# Shaping a minibinder against an FCD domain-containing protein

The starting design was a 76-residue minibinder that laid two helices and a trailing loop against its target, an FCD domain-containing protein from Micrococcaceae.

Target sequence: MLQISRGTLREALRQLEQEGLLSPGPRGRLSVRHLDAKEIRDIYSVRAALESLAARTLCELPDRQPVIGSLRAAIEAMAAAEKSSLEERIESDLEFHRTMCRLTGNETLLHSWESLEGSIRMSIMFAGRDKGVKNMSVDRHHDIVAAIETGDASLARKTIREHMDSAAETLIS

Starting binder sequence: DEDKEEEIIKIVIGLIKAAAQIVRYKKELEELDEDDDEGKEAIVKAIIEPLKKTLFKLFYKLVELDPNFEIDLDED

Folding the sequences together gives this model.
Amino acid sequence: MLQISRGTLREALRQLEQEGLLSPGPRGRLSVRHLDAKEIRDIYSVRAALESLAARTLCELPDRQPVIGSLRAAIEAMAAAEKSSLEERIESDLEFHRTMCRLTGNETLLHSWESLEGSIRMSIMFAGRDKGVKNMSVDRHHDIVAAIETGDASLARKTIREHMDSAAETLIS
Amino acid sequence: DEDKEEEIIKIVIGLIKAAAQIVRYKKELEELDEDDDEGKEAIVKAIIEPLKKTLFKLFYKLVELDPNFEIDLDED
């Protein structure tokens, strides 16, 4: 039997809540978190803002090739995961976007993006296999990297916005 | 379905254990010297990150089996 103090159990359940996996319910219960259409649109709107800032920052680098190399490697991991479990596909998709934020060197941007990870994960997980697969298209991610490689911050921002709008619409439909 | 309930219980126990360990090692991070980058990196990369991977893997399984799972903080 598991022997854990009541305090340790509460801390563990709060950690699960902090990861975005559980949400509070009535009478002190925690339940598997579900997202409605408004929450998905709101989450992806914030994603668009954070990731547009990331893409713009990368566009402004004097030498973008190391960043482009890292992002292409993350897309290769996504492509390798296409025939894997939904978990592996979600986690490889998250890693692409996390890598883009990390490569800016802006730790506040990265932490802000990371605070949304649980929400992003749940949005894809509950959409079902077919919608989740469409949302994680390798081709769409190549478009993001190509836009960043041009150094055109306006194009990169537009590409990110379109990526997030399309993703949200797919998950909601 | 008794097999499904038994698997859910095992998953929940695993989730709680993984989460408790994450909390434990987060506290150890707080106790490290702010300048101890090597010690902090070791805990994050070698311990917390693998624990989070385990936690998410178990959670994916839980959602597959019981997407409406809930637990009461004030009881068991």

Helix 1 of the binder rested on the target's N-terminal region, with I16, A19 and V23 covering a surface that included target L9, A12, Q15 and L16. Helix 2 set the aromatic rings of F56, F59 and Y60 against a patch around target L21, R121 and M125. The loop ran alongside a target strand, making backbone hydrogen bonds with target G28, L30 and V32.

All structures and outcomes described here were predicted by computation, and none was measured. Each mutant was compared with the parent sequence, meaning the best design up to that point. Residues belong to the binder unless marked as the target's.

## The faces of the two helices

The predicted effect of F59Y + Y60F on affinity was detrimental. F59 had nestled among target L21, V32, M122 and M125. As tyrosine it hydrogen-bonded to the backbone of target R33 but lost touch with target V32. Meanwhile, removing the hydroxyl from Y60 eliminated its hydrogen bond to target E91, and its contact with target R121 also disappeared. Either change could have been responsible, and neither was kept.

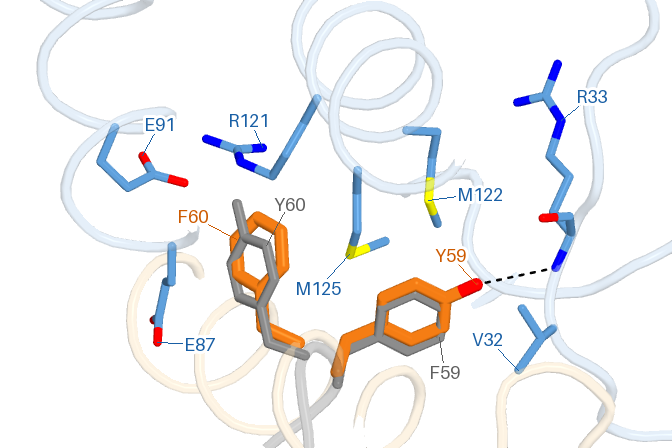
F59Y + Y60F near target V32, R33, E91 and R121, with old side chains in gray, new ones in orange and target residues in blue. These views use one predicted model apiece and draw its polar contacts as dashes; the description keeps to bonds found in a majority of the models.

Owing to V23I, the modelled complex weakened. Isoleucine touched target E11 and Q15 just as valine had, but neighboring I22 lost its contact with target Q15, among other shifts. The extra methyl group may have disturbed the seating of helix 1. Valine was retained.

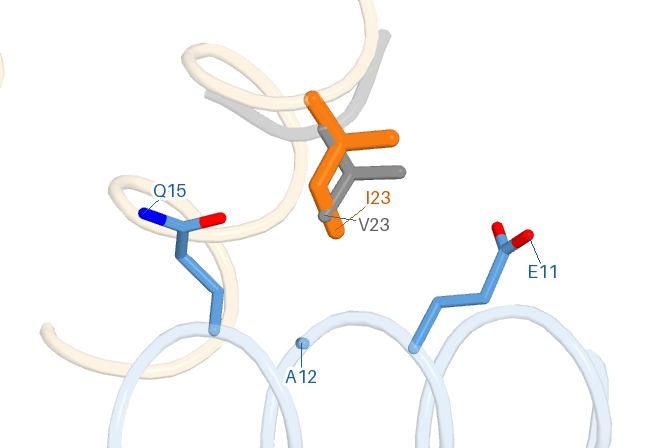
V23I beside target E11, A12 and Q15.

## The trailing loop and its helical partners

Following L73V, the binder was expected to hold the target about as tightly as the parent sequence did. The shorter side chain no longer reached target L13, although it still lay against target L30 and the backbone hydrogen bond to target G28 survived. The full length of leucine seemed dispensable, but the change offered no advantage and was set aside.

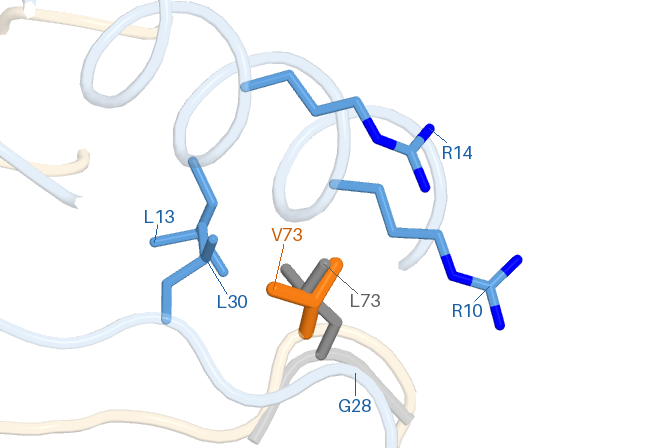
L73V among target L13, G28 and L30.

For this binder, P67Q + N68T hindered predicted binding. Glutamine preserved the backbone hydrogen bond to target H34 and added a contact with target F126, while threonine gave up the marginal contact between N68 and target H34. These contacts do not readily explain the decline. Proline restricts the backbone and asparagine often suits turns, so the original pair, which stayed, may have supported the loop's shape.

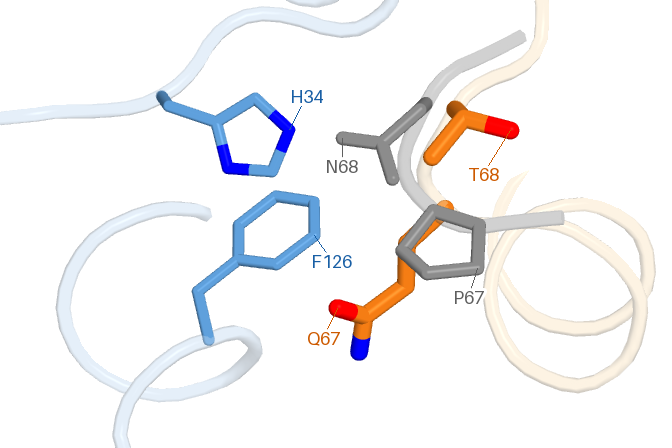
P67Q + N68T next to target H34 and F126.

With I13K + L73P, the modelled association seemed to improve. In helix 1, lysine leaned on target L2 as isoleucine had. In the loop, proline still touched target L13 but lost the contact with target L30 and the hydrogen bond to target G28, consistent with its lack of a backbone NH. Elsewhere, I16 reached target L13 and Y60 settled against target E91.

A stiffer loop may have outweighed the lost bond, or lysine may have better suited position 13, but the two contributions could not be separated. This mutant became the parent sequence.

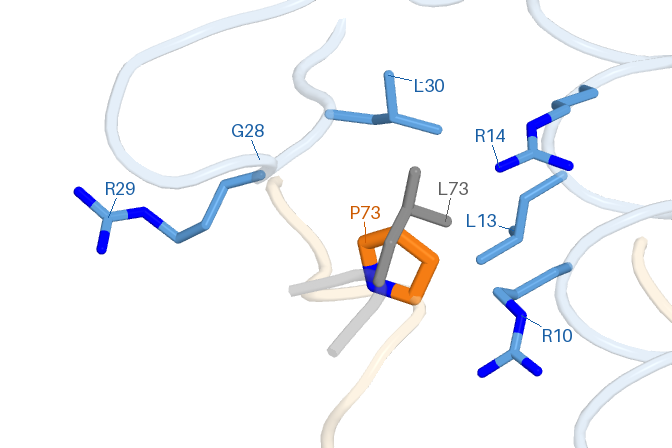
L73P with target L13, G28, R29 and L30.

The computed effect of F59Y + F69Y on affinity was unfavorable. Y59 formed a hydrogen bond to the backbone of target L21, and Y69 maintained its backbone pairing with target V32. Both rings, however, ceased to pack against that valine. Polar hydroxyls may have drawn the rings away from a nonpolar patch. The blame could not be assigned to either change, and both phenylalanines remained.

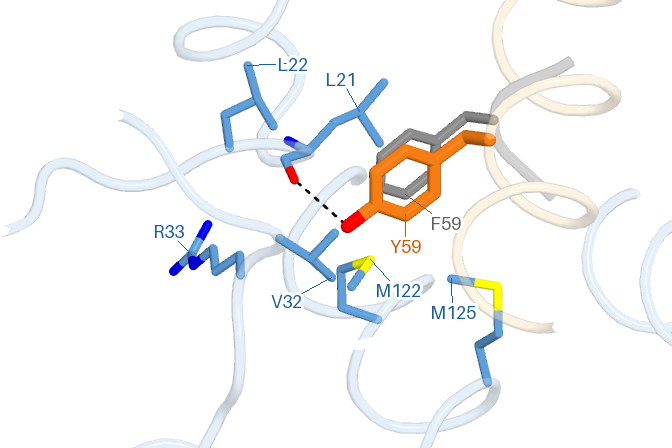
F59Y amid target L21, V32, M122 and M125.

## Charged edges and the hydrophobic center

Owing to K52R, the predicted complex strengthened. Lysine at this helix 2 position had formed a salt bridge with target E19. Arginine kept it and also reached target E117, probably because its broad guanidinium group can engage carboxylates in more than one direction. That gain apparently outweighed a close approach to the positive charge of target R121, and K52R was carried forward.

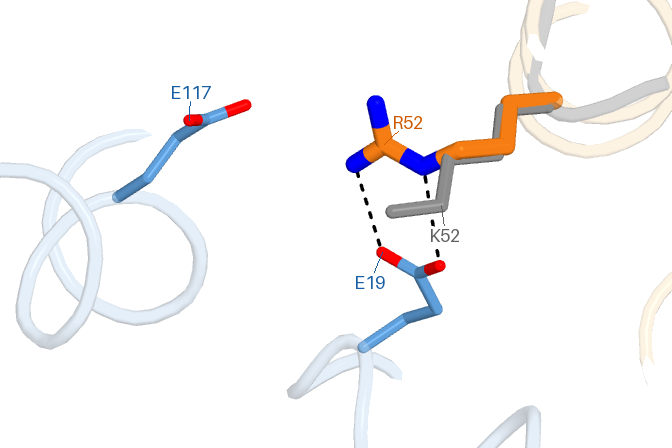
K52R with target E19 and E117.

Following K27M, binding was predicted to remain about as tight as before. The salt bridge from helix 1 to target E11 vanished, and methionine found no lasting partner. Salt bridges exposed to water often contribute little, because pairing competes with hydration, and that may have applied here. The parent sequence kept its lysine.

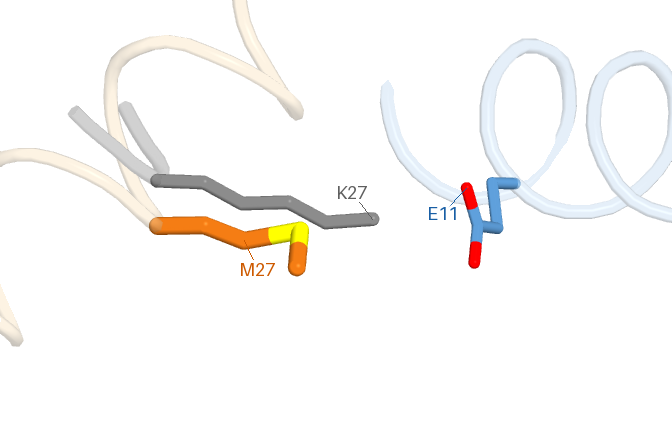
K27M opposite target E11.

In this binder, F59W hindered computed binding. Tryptophan retained contacts with target L21, V32 and M122 and added target L22, but it left target M125, while adjacent Y60 lost its contact with target R121. The larger indole probably fitted this pocket less well than phenylalanine, and it was not adopted.

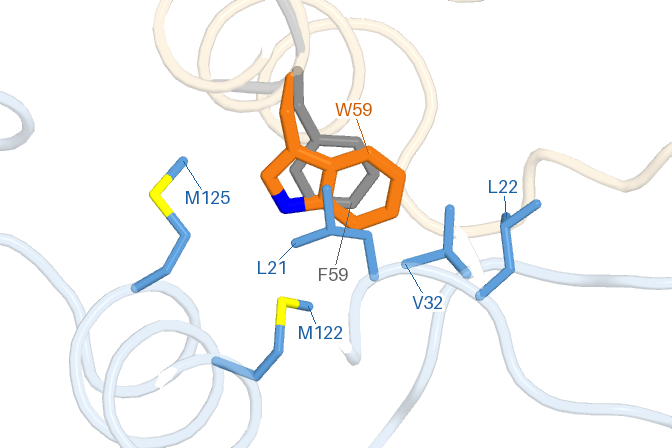
F59W among target L21, L22, V32, M122 and M125.

With D66E, the predicted association seemed to hold. Aspartate and glutamate alike only grazed target V32 from the loop, so lengthening the side chain altered neither its charge nor its contacts. D66 stayed.

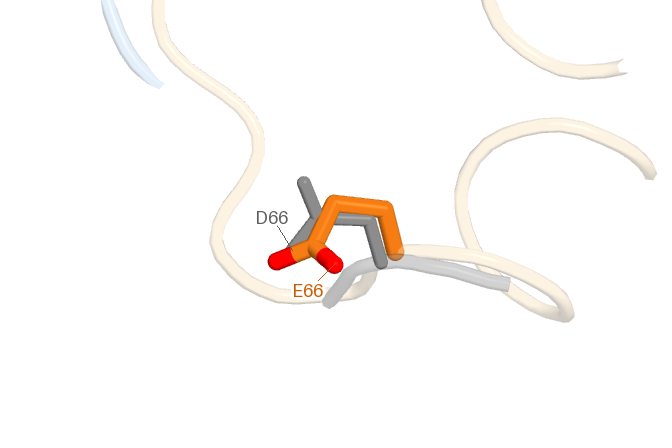
D66E in the binder's loop, with no target residue near enough to be drawn.

The expected effect of V23I, now made in the updated parent sequence, was detrimental to affinity. Isoleucine again met target E11 and Q15, and I22 again parted from target Q15. This time A19 also lost target L16, and I16 shifted its contacts. The same outcome in two backgrounds suggested that helix 1 had little room for added bulk here, and V23 remained.

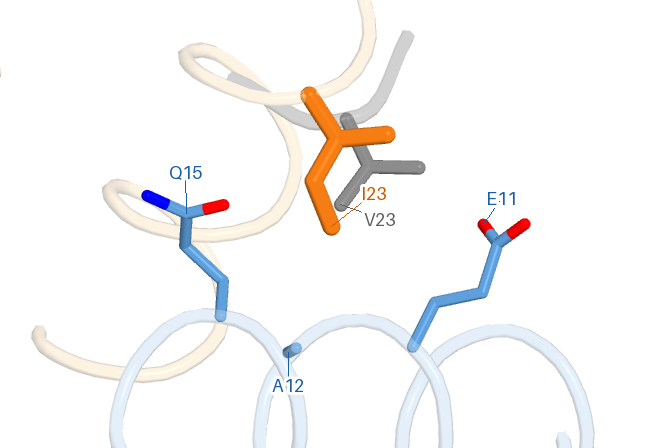
V23I facing target E11, A12 and Q15.

Owing to R52E + I71L, the modelled complex weakened greatly. The charge reversal removed the salt bridges to target E19 and E117 and placed a negative charge beside target E19, which also lost its contact with F56. In the loop, leucine reproduced both the packing of I71 against target L13 and its backbone bond to target L30. The contacts pointed toward electrostatic repulsion and lost charge pairing, though a cost from I71L could not be excluded. The mutant was discarded.

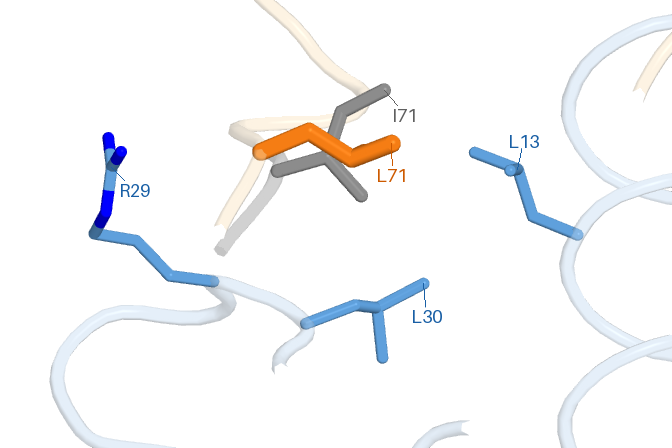
I71L alongside target L13, R29 and L30.

Following Y60V, the binder was predicted to bind far less tightly. Tyrosine had spread across target E87, I90, E91, R121 and M125 and hydrogen-bonded to target E91, whereas valine reached only target M125. The salt bridge between R52 and target E117 was lost as well. A small branched side chain apparently could not span this mixed polar and nonpolar surface, so Y60 was retained.

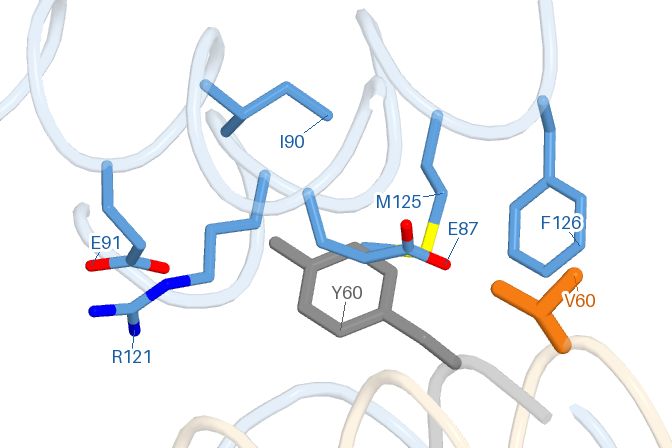
Y60V with target E87, I90, E91, R121 and M125.

## The periphery and the target strand

For this binder, K40R was neutral for predicted binding. Neither lysine nor arginine made a persistent contact with the target from this part of helix 2, and the charge was conserved. The parent sequence was left as it was.

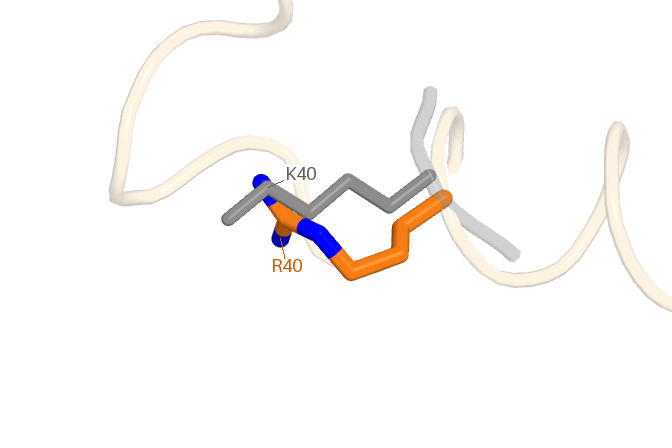
K40R on helix 2, with no target residue close enough to show.

With P73R, the computed association appeared unchanged. Arginine lost proline's contact with target L13, but restored the backbone bond to target G28 and the packing against target L30. It also formed a salt bridge with target E17 while approaching the like charge of target R14. These gains and costs may have cancelled, and proline stayed.

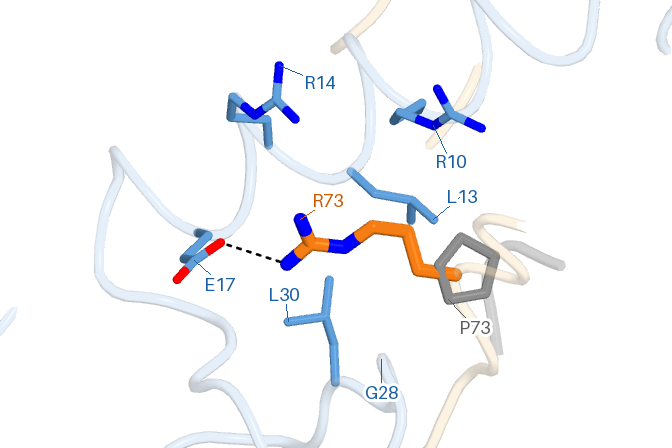
P73R near target L13, R14, E17, G28 and L30.

The predicted effect of F69W on affinity was beneficial. Tryptophan preserved both the backbone hydrogen bond and the packing with target V32, and extended onto target L22. Neighboring N68 also gained a hydrogen bond to target H34. From this loop position, the indole seemed able to cover more nonpolar surface without sacrificing existing contacts. The change was kept.

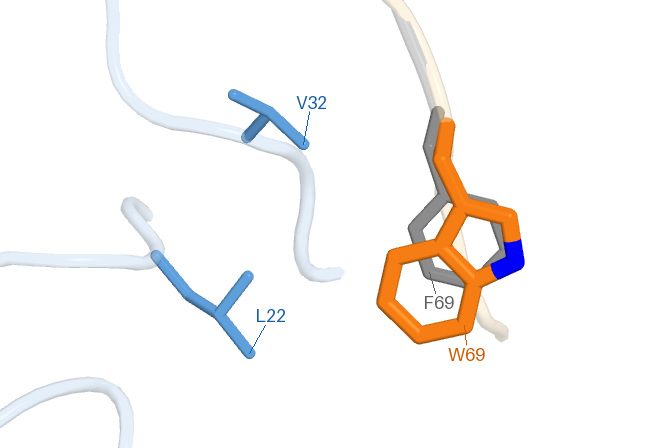
F69W against target L22 and V32.

## The assembled interface

The best design overall carried I13K + K52R + F69W + L73P. It was predicted to bind far better than the starting design, and its interface was modelled with confidence.

Final binder sequence: DEDKEEEIIKIVKGLIKAAAQIVRYKKELEELDEDDDEGKEAIVKAIIEPLRKTLFKLFYKLVELDPNWEIDPDED

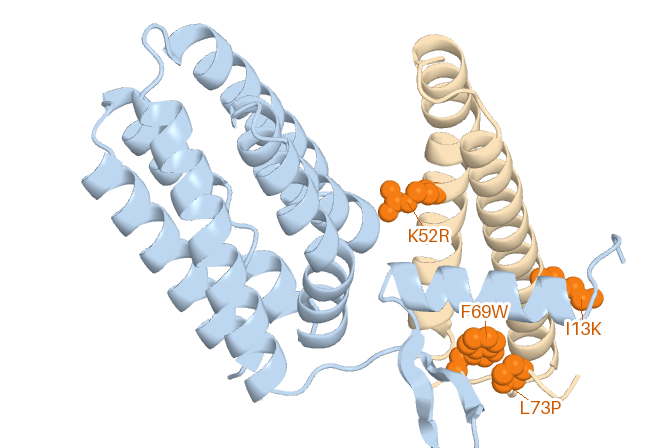
The whole final complex, with the target in pale blue, the binder in pale orange and the side chains that differ from the start as orange spheres.

Against this target, the predictions favor aromatic residues matched to their sites: phenylalanine at 59 among target L21, V32, M122 and M125, tyrosine at 60 reaching target E91 and R121, and tryptophan at 69 covering target L22 and V32. Around these, they favor arginine at 52 to pair with target E19 and E117, a compact valine at 23, and a loop whose backbone pairs with target L30 and V32. Lysine at 13 and proline at 73 were favored as a pair, although position 73 accepted other residues, and positions 27, 40 and 66 tolerated the changes tried.

The predictions argue against extra bulk at 23 or 59 and against a small side chain at 60. Less certainly, because these changes came in pairs, they disfavor a negative charge at 52, tyrosine at 59 or 69, removing the hydroxyl at 60, and replacing P67 and N68.